# Nanobody design against a bacterial SMI1/KNR4 family protein

The target is a bacterial protein of the SMI1/KNR4 family, or possibly one domain of it. Its site spans strands, loops and a helical stretch, mixing acidic side chains with hydrophobic patches.

Target sequence: MMYKLIEPEVAGSLGEETELDNSVFPPYVKKLHYEFDGWLGDDILESFPCYIVTDCLRKDLENNKFTGISFNDVTVSKSETFLDIYPNRELPKFYWLKVGGESFKDDFFITKENILAISEKVNLVLQKHNFNNADIEDLQD

Starting nanobody: QVQLQESGGGLVQAGGSLRLSCAVSGIIFSKSVLYWYRQAPGKQRELVAIIFSVGGTLYADSAKGRFTISRDNTKNTVYLQMDNLKPEDTAVYYCNALFLTGSYWGQGTQVTVSS

Predicted structure:
């Protein structure tokens, strides 16, 4: 199975309502709050060590039954910086994309270097969505 | 321990140029959003520019067309190229990084533009 490494757009940071355990690395996140400082418009976003996706992309990922992921609720907010730049911009609904797949077996997994790996099938689906501001490379096996 | 260190400030004549640098350690730089802010005496700190992890940029109106933010992920450094400087650009310039739940600031570098 061919894979791509992706580093999605980082539109903000983990907000104050995030519950995480810093005793391990990457930190283990129990409850995710994503606070936007900007948004270039991509449907999959990162704030290390977490990922979020728009509801539109979530539905497409679920309909394709890709392996190695699950979805949870995420609290989303706009920072003062976001409001200064975009005083009237609305955000769509986002979900926490939890990645727990087995390397080189599932459609999604996290590498030892903490980079998101996706199967070529997943990449083709992402290309149908807003995915203009991510770094993408081939994964060398 | 997270550290941000600005450099490259100084005194420059109106119309001149300066390049600010901010070296960052203690975070995963490539996954961070980086900012330049400035604060003139007696004024509130204001945003100058943002650079996102994959190179998208946003500028305050006062900086558009004159300032360029950039980053070098191999050197963990964010830059602000300031051209056609005006006396109104006189301020302490700060870099800022967001990572995990934290917001981290440098100590600032003084830019003074003489008429």
């Amino acid at each position: 199975m061919m894979y791509k490494l992706i580093e999605p757009e980082v539109a903000g940071s983990l907000g104050e309502e995030t519950e995480l355990d810093n005793s391990v690395f990457p930190p283990y996140v129990k409850k995710l709050h994503y606070e936007f400082d900007g948004w270039l418009g991509d449907d999959i976003l990162e704030s290390f060590p977490c990922y979020i996706v728009t509801d539109c992309l979530r539905k497409d990922l679920e309909n394709n039954k890709f392996t190695g992921i699950s979805f949870n609720d995420v609290t989303v907010s706009k920072s003062e910086t976001f409001l200064d730049i975009y005083p009237n911009r609305e955000l769509p609904k986002f979900y926490w994309l939890k990645v727990g797949g087995e390397s080189f077996k599932d459609d999604f997994f996290i590498t030892k270097e903490n980079i998101l790996a996706i199967s070529e099938k997943v990449n083709l689906v992402l290309q149908k969505h807003n995915f203009n501001n991510a770094d993408i490379e081939d994964l060398q096996d | 321990q997270v550290q941000l260190q600005e450099s490259g400030g100084g005194l420059v004549q109106a119309g001149g140029s300066l390049r600010l640098s901010c070296a960052v350690s203690g975070i995963i730089f490539s996954k961070s959003v980086l900012y330049w802010y400035r604060q003139a005496p007696g004024k509130q700190r204001e945003l100058v520019a943002i650079i996102f992890s994959v190179g998208g940029t946003l500028y305050a109106d006062s900086a558009k067309g004159r300032f360029t933010i950039s980053r070098d992920n191999t050197k963990n450094t964010v830059y602000l190229q300031m051209d056609n400087l005006k006396p109104e650009d006189t301020a302490v310039y700060y870099c800022n990084a967001l990572f995990l739940t934290g917001s981290y600031w440098g100590q600032g570098t003084q830019v003074t533009v003489s008429s």

All structures and binding effects described here are computed predictions, not measurements. Numbering is sequential along each chain and follows no antibody scheme. Each variant is built from and compared with the running best, initially the starting nanobody. Residues belong to the nanobody unless marked as the target's.

## 1. Leu58 to Met, Thr101 to Trp

Per the model, this pair probably impairs recognition severely. Leu58 in CDR2 lies against target Ile85 and Tyr86, and Thr101 in CDR3 against target Leu14 and Thr18. The variant cannot be placed reliably, so the cause is unclear.

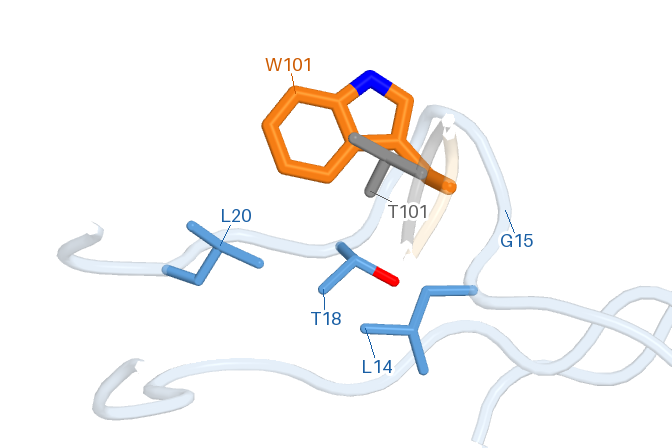
Thr101 to Trp near target Leu14 and Thr18, with the old side chain gray, the new one orange and target residues blue. Each close-up shows one of several predicted models, with close polar atoms joined by dashes; a bond that most other predictions lack is treated as absent in the text.

## 2. Val33 to Pro, Thr101 to Glu

After these replacements, the modelled interface is plausibly as stable as before. In CDR1, proline keeps valine's contact with target Val10. Glu101 trades target Thr18 for Leu20, while Lys31 loses its salt bridge to target Glu7. Neither replacement is kept.

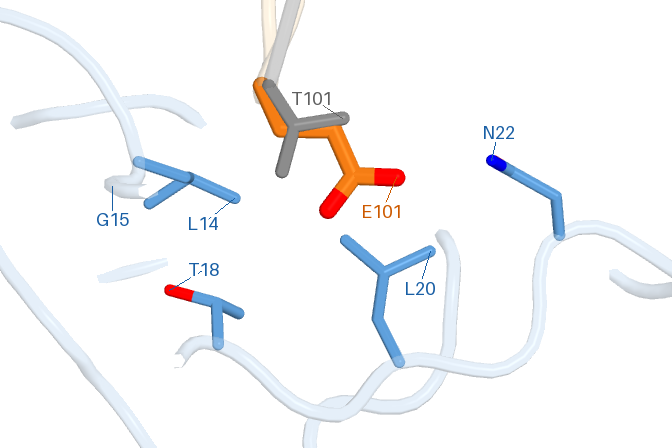
Thr101 to Glu near target Leu14, Thr18 and Leu20.

## 3. Ser53 to Leu

This CDR2 replacement is predicted to be strongly unfavorable for binding. Serine hydrogen-bonds to the backbone of target Val10. Leucine still touches that residue but cannot form the bond, suggesting that this spot needs a polar group.

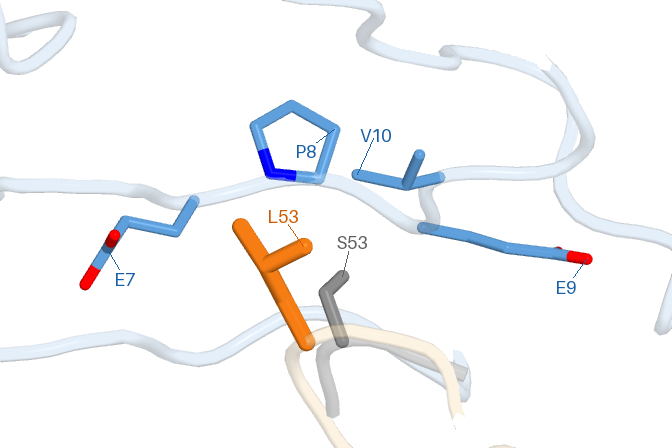
Ser53 to Leu near target Pro8 and Val10.

## 4. Phe52 to Tyr, Gly56 to Ala

Per the model, these CDR2 replacements probably leave recognition intact. Tyrosine retains the ring's contacts with target Gly38 and Leu40 but loses Ala11. Position 56 only grazes target Leu40 either way. The running best stands.

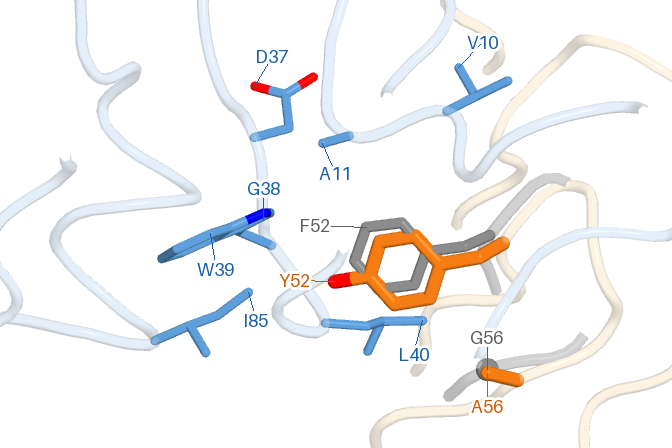
Phe52 to Tyr and Gly56 to Ala near target Ala11, Gly38 and Leu40.

## 5. Lys31 to Asp

With this CDR1 replacement, the predicted interface is much less stable. Lysine forms salt bridges with target Glu7 and Glu46 and touches target Phe48. No dependable pose emerges for aspartate, whose negative charge presumably repels both glutamates.

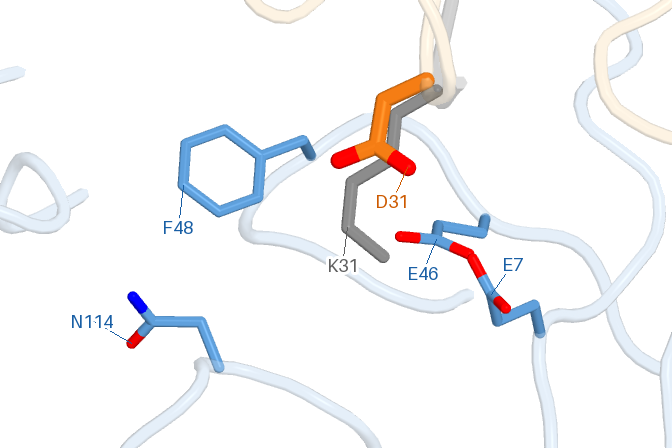
Lys31 to Asp near target Glu7, Glu46 and Phe48.

## 6. Val33 to Gln, Thr101 to Trp

This combination is computed to be highly unfavorable for binding. Gln33 still meets target Val10, while Trp101 leaves target Leu14 and Thr18 for Leu20, Asn22 and Pro27. Both tryptophan variants fare poorly, so its bulk is suspect, though it is never tested alone.

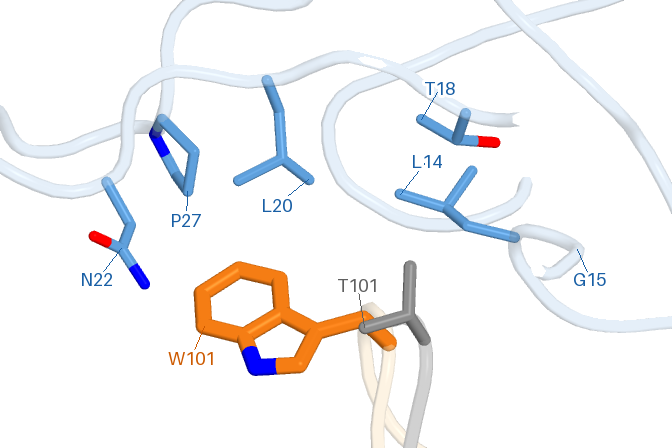
Thr101 to Trp near target Leu14, Leu20, Asn22 and Pro27.

## 7. Ile28 to Pro, Tyr35 to Trp

The model suggests that these CDR1 replacements greatly impair recognition. Ile28 rests on target Phe48, and Tyr35 hydrogen-bonds to target Asp37. Proline may distort the loop or tryptophan crowd the aspartate, but without a trustworthy pose neither can be blamed.

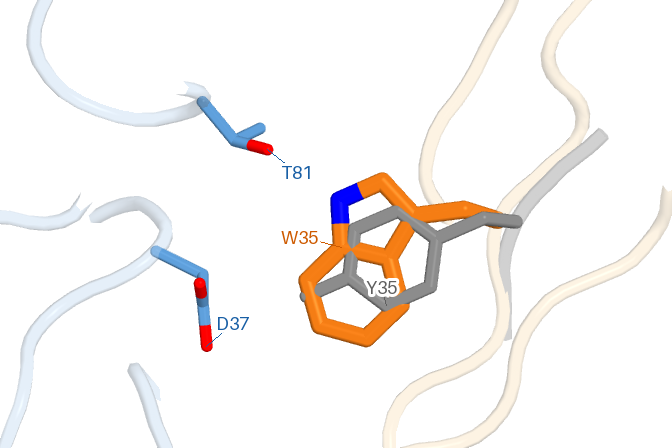
Tyr35 to Trp near target Asp37 and Thr81.

## 8. Tyr35 to Lys

After this replacement, the predicted interface is much more stable. Tyrosine's hydrogen bond to target Asp37 becomes a salt bridge, and lysine also hydrogen-bonds to target Thr81. A flexible, positive side chain appears to suit this acidic spot. Val33, Leu47 and Val54 gain contacts too, and the variant becomes the running best.

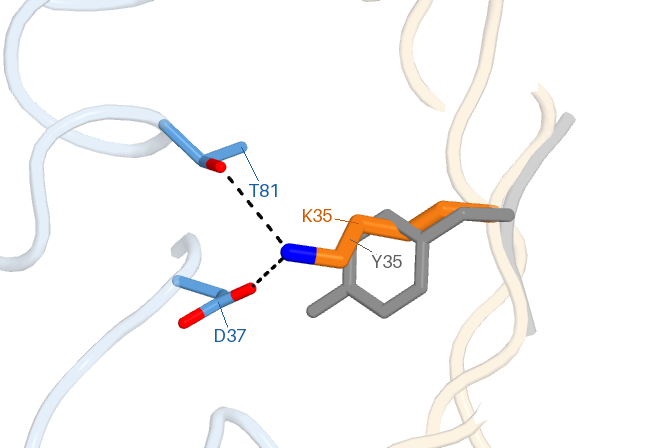
Tyr35 to Lys near target Asp37 and Thr81.

## 9. Lys35 to Tyr, Val54 to Lys

This pair is predicted to be very unfavorable for binding. Restoring tyrosine removes the salt bridge to target Asp37 and the bond to target Thr81. In CDR2, Lys54 pairs with target Asp135 but leaves target Asn133 and Ala134. The new charge pair apparently cannot replace the old, and Lys35 stays.

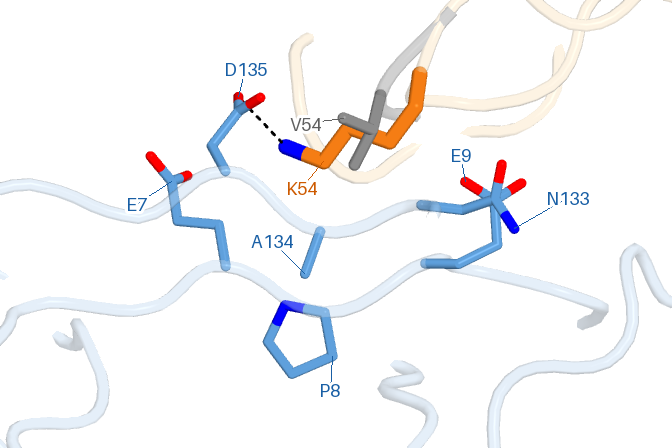
Val54 to Lys near target Glu7, Asn133, Ala134 and Asp135.

## 10. Phe52 to Tyr, Leu100 to Asp

Per the model, these replacements probably weaken recognition sharply. Tyr52 loses target Ala11 and Leu40, keeping only Gly38. In CDR3, Asp100 preserves the backbone hydrogen bond with target Leu14 but loses leucine's packing against target Pro27 and Phe48. Since Tyr52 is tolerated in variant 4, a charge on this hydrophobic patch is the likelier problem.

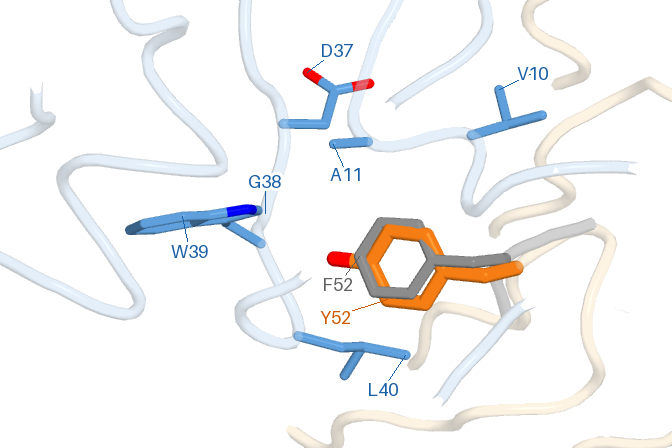
Phe52 to Tyr near target Ala11, Gly38 and Leu40.

## 11. Leu98 to Lys, Leu100 to Phe

With these CDR3 replacements, the computed interface is about as stable as before. Lys98 adds salt bridges to target Glu35 and Asp37. Phe100 extends leucine's packing to target Leu14, Leu20 and Pro49. Val54 and Leu58 lose some contact, but why the additions bring no gain is unclear. The running best is unchanged.

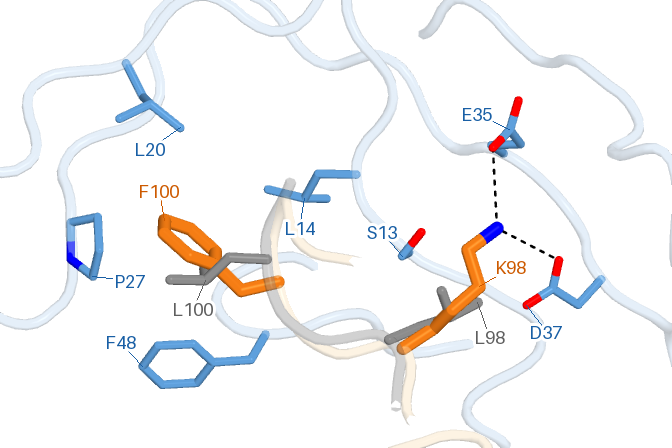
Leu98 to Lys and Leu100 to Phe near target Leu14, Glu35, Asp37 and Phe48.

## 12. Leu58 to Glu, Leu100 to Phe

Together, these replacements are predicted to be favorable for binding. Glu58 gives up target Leu40, stays against target Ile85 and Tyr86, and adds a hydrogen bond to that tyrosine. Phe100 again spreads across the hydrophobic patch. Either may contribute, and both enter the running best.

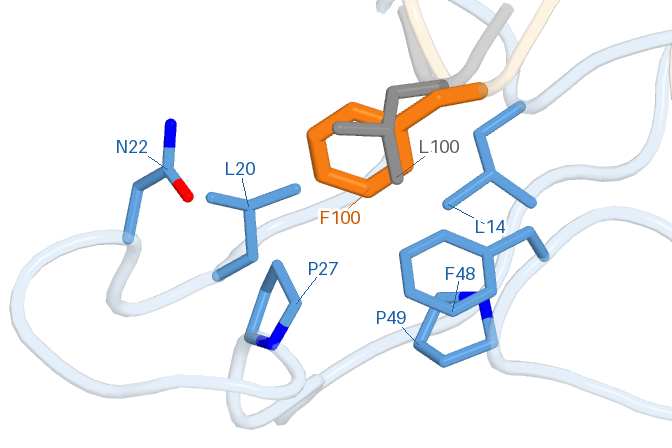
Leu100 to Phe near target Leu14, Leu20, Pro27, Phe48 and Pro49.

## 13. Phe52 to Leu, Phe99 to Tyr

Per the model, this pair probably impairs recognition. Position 52 still meets target Gly38 and Leu40, and position 99 in CDR3 still meets target Phe48. However, Glu58 loses its hydrogen bond to target Tyr86, perhaps reflecting a subtle change in fit.

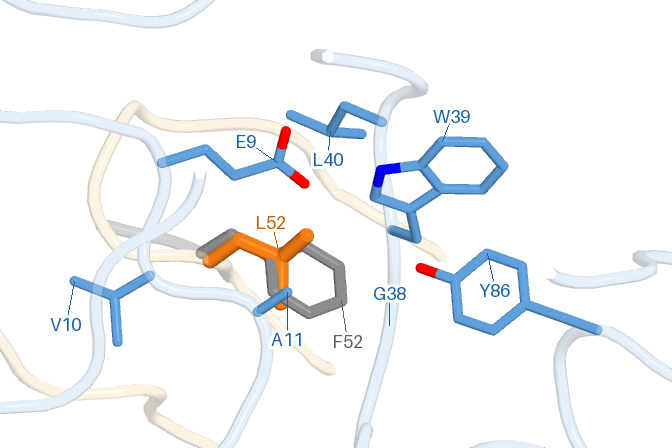
Phe52 to Leu near target Gly38, Leu40 and Tyr86.

## 14. Ser53 to Trp, Phe99 to Leu

After these replacements, the interface is expected to be far less stable. They remove the hydroxyl that bonds to target Val10 and a ring lying against target Phe48. The variant's placement is uncertain, though the result echoes that of hydrophobic Leu53.

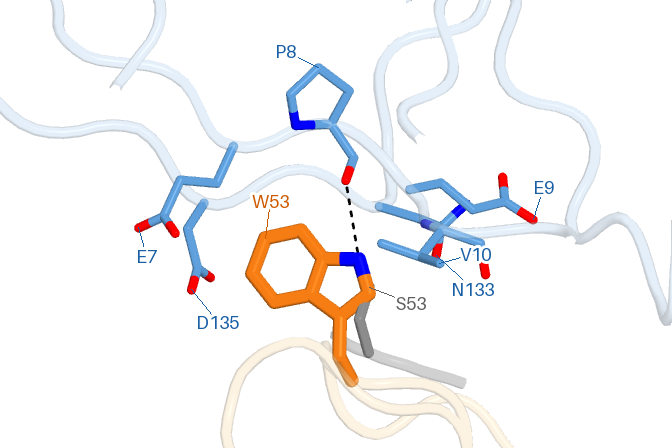
Ser53 to Trp near target Glu7, Pro8 and Val10.

## 15. Phe52 to Tyr, Ser53 to Arg

This combination is computed to be favorable for binding. Arg53 exchanges serine's bond to target Val10 for one to the backbone of target Pro8, and forms salt bridges with target Glu7 and Glu46. A long side chain evidently fits if it offers suitable polar groups.

The pose shifts: Tyr52 moves from target Gly38 to Val10 while keeping Leu40, Ile28 leaves target Phe48, and Lys31 releases target Glu46. Credit cannot be divided between the replacements, and both join the running best.

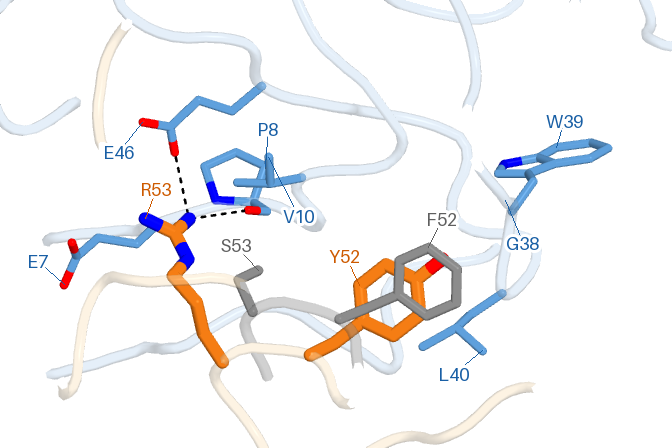
Phe52 to Tyr and Ser53 to Arg near target Glu7, Pro8, Val10, Leu40 and Glu46.

## 16. Lys31 to Gln, Gly56 to Met

The model indicates that this pair probably impairs recognition badly. Neutral glutamine cannot maintain lysine's salt bridge to target Glu7, and methionine adds bulk where glycine only brushes target Leu40. Either could matter, but no convincing pose is found.

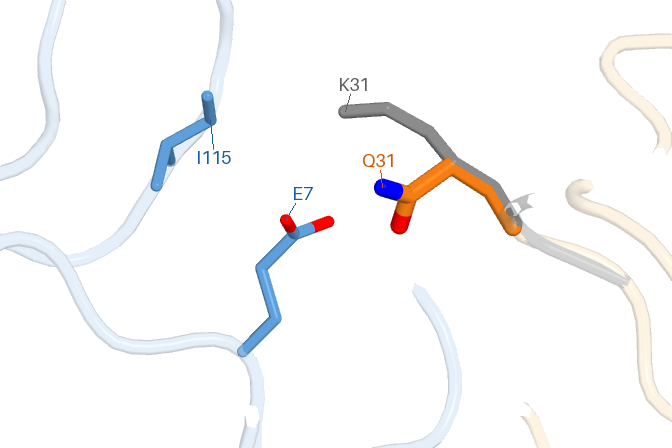
Lys31 to Gln near target Glu7 and Ile115, with the variant laid onto the earlier design's pose.

## 17. Lys31 to Arg, Tyr52 to Phe

With these replacements, the modelled interface is markedly less stable. Arg31 keeps the salt bridge to target Glu7, and Phe52 keeps the contacts with target Val10 and Leu40. Glu58 loses a hydrogen bond to the backbone of target Trp39, but the contacts hardly explain so large a drop. The running best stands.

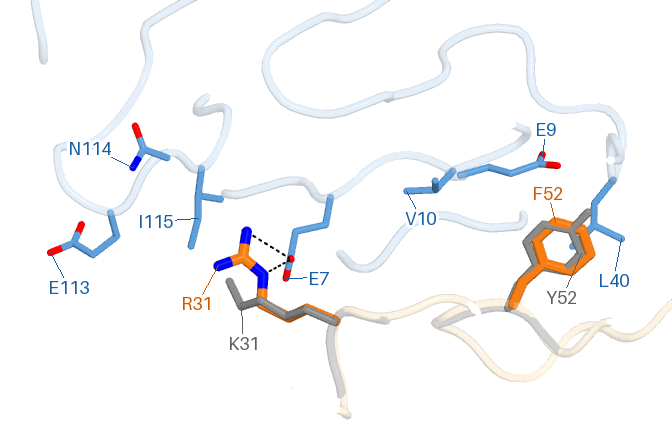
Lys31 to Arg and Tyr52 to Phe near target Glu7, Val10 and Leu40.

## The resulting design

Variant 15 is the best overall, carrying Tyr35 to Lys, Phe52 to Tyr, Ser53 to Arg, Leu58 to Glu and Leu100 to Phe. It is predicted to bind far better than the starting nanobody, with a confidently modelled interface.

Final sequence: QVQLQESGGGLVQAGGSLRLSCAVSGIIFSKSVLKWYRQAPGKQRELVAIIYRVGGTEYADSAKGRFTISRDNTKNTVYLQMDNLKPEDTAVYYCNALFFTGSYWGQGTQVTVSS

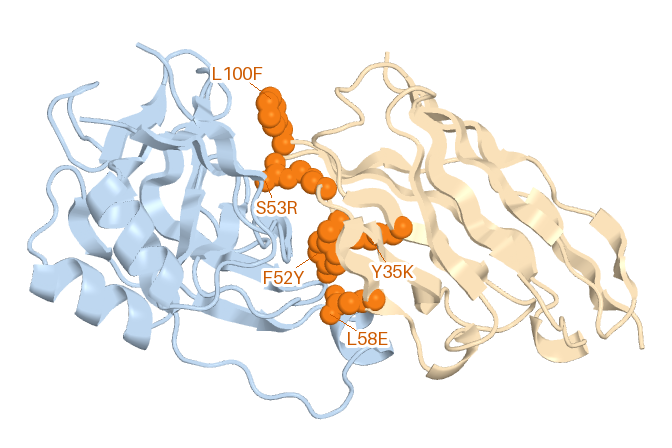
The final complex, with the target pale blue, the nanobody pale orange and side chains that differ from the start as orange spheres.

## What this target wants

The predictions favor positive charges at particular acidic spots: Lys35 against target Asp37, the clearest single gain, Lys31 against target Glu7, and Arg53 against target Glu7 and Glu46. Variants adding salt bridges at positions 54 or 98 show no net benefit.

They also favor an aromatic ring at 52 against target Val10 and Leu40, and a hydrophobic residue at 100, where phenylalanine ends up against target Phe25 and Phe48. Glu58 supplies hydrogen bonds to target Tyr86 and the backbone of target Trp39, while framework Tyr37 and Leu47 engage the helical stretch from target Thr81 to Ile85.

The firmest things to avoid are aspartate at 31 and leucine at 53. Paired replacements also caution against glutamine or arginine at 31, aspartate at 100, and tryptophan at 35, 53 or 101.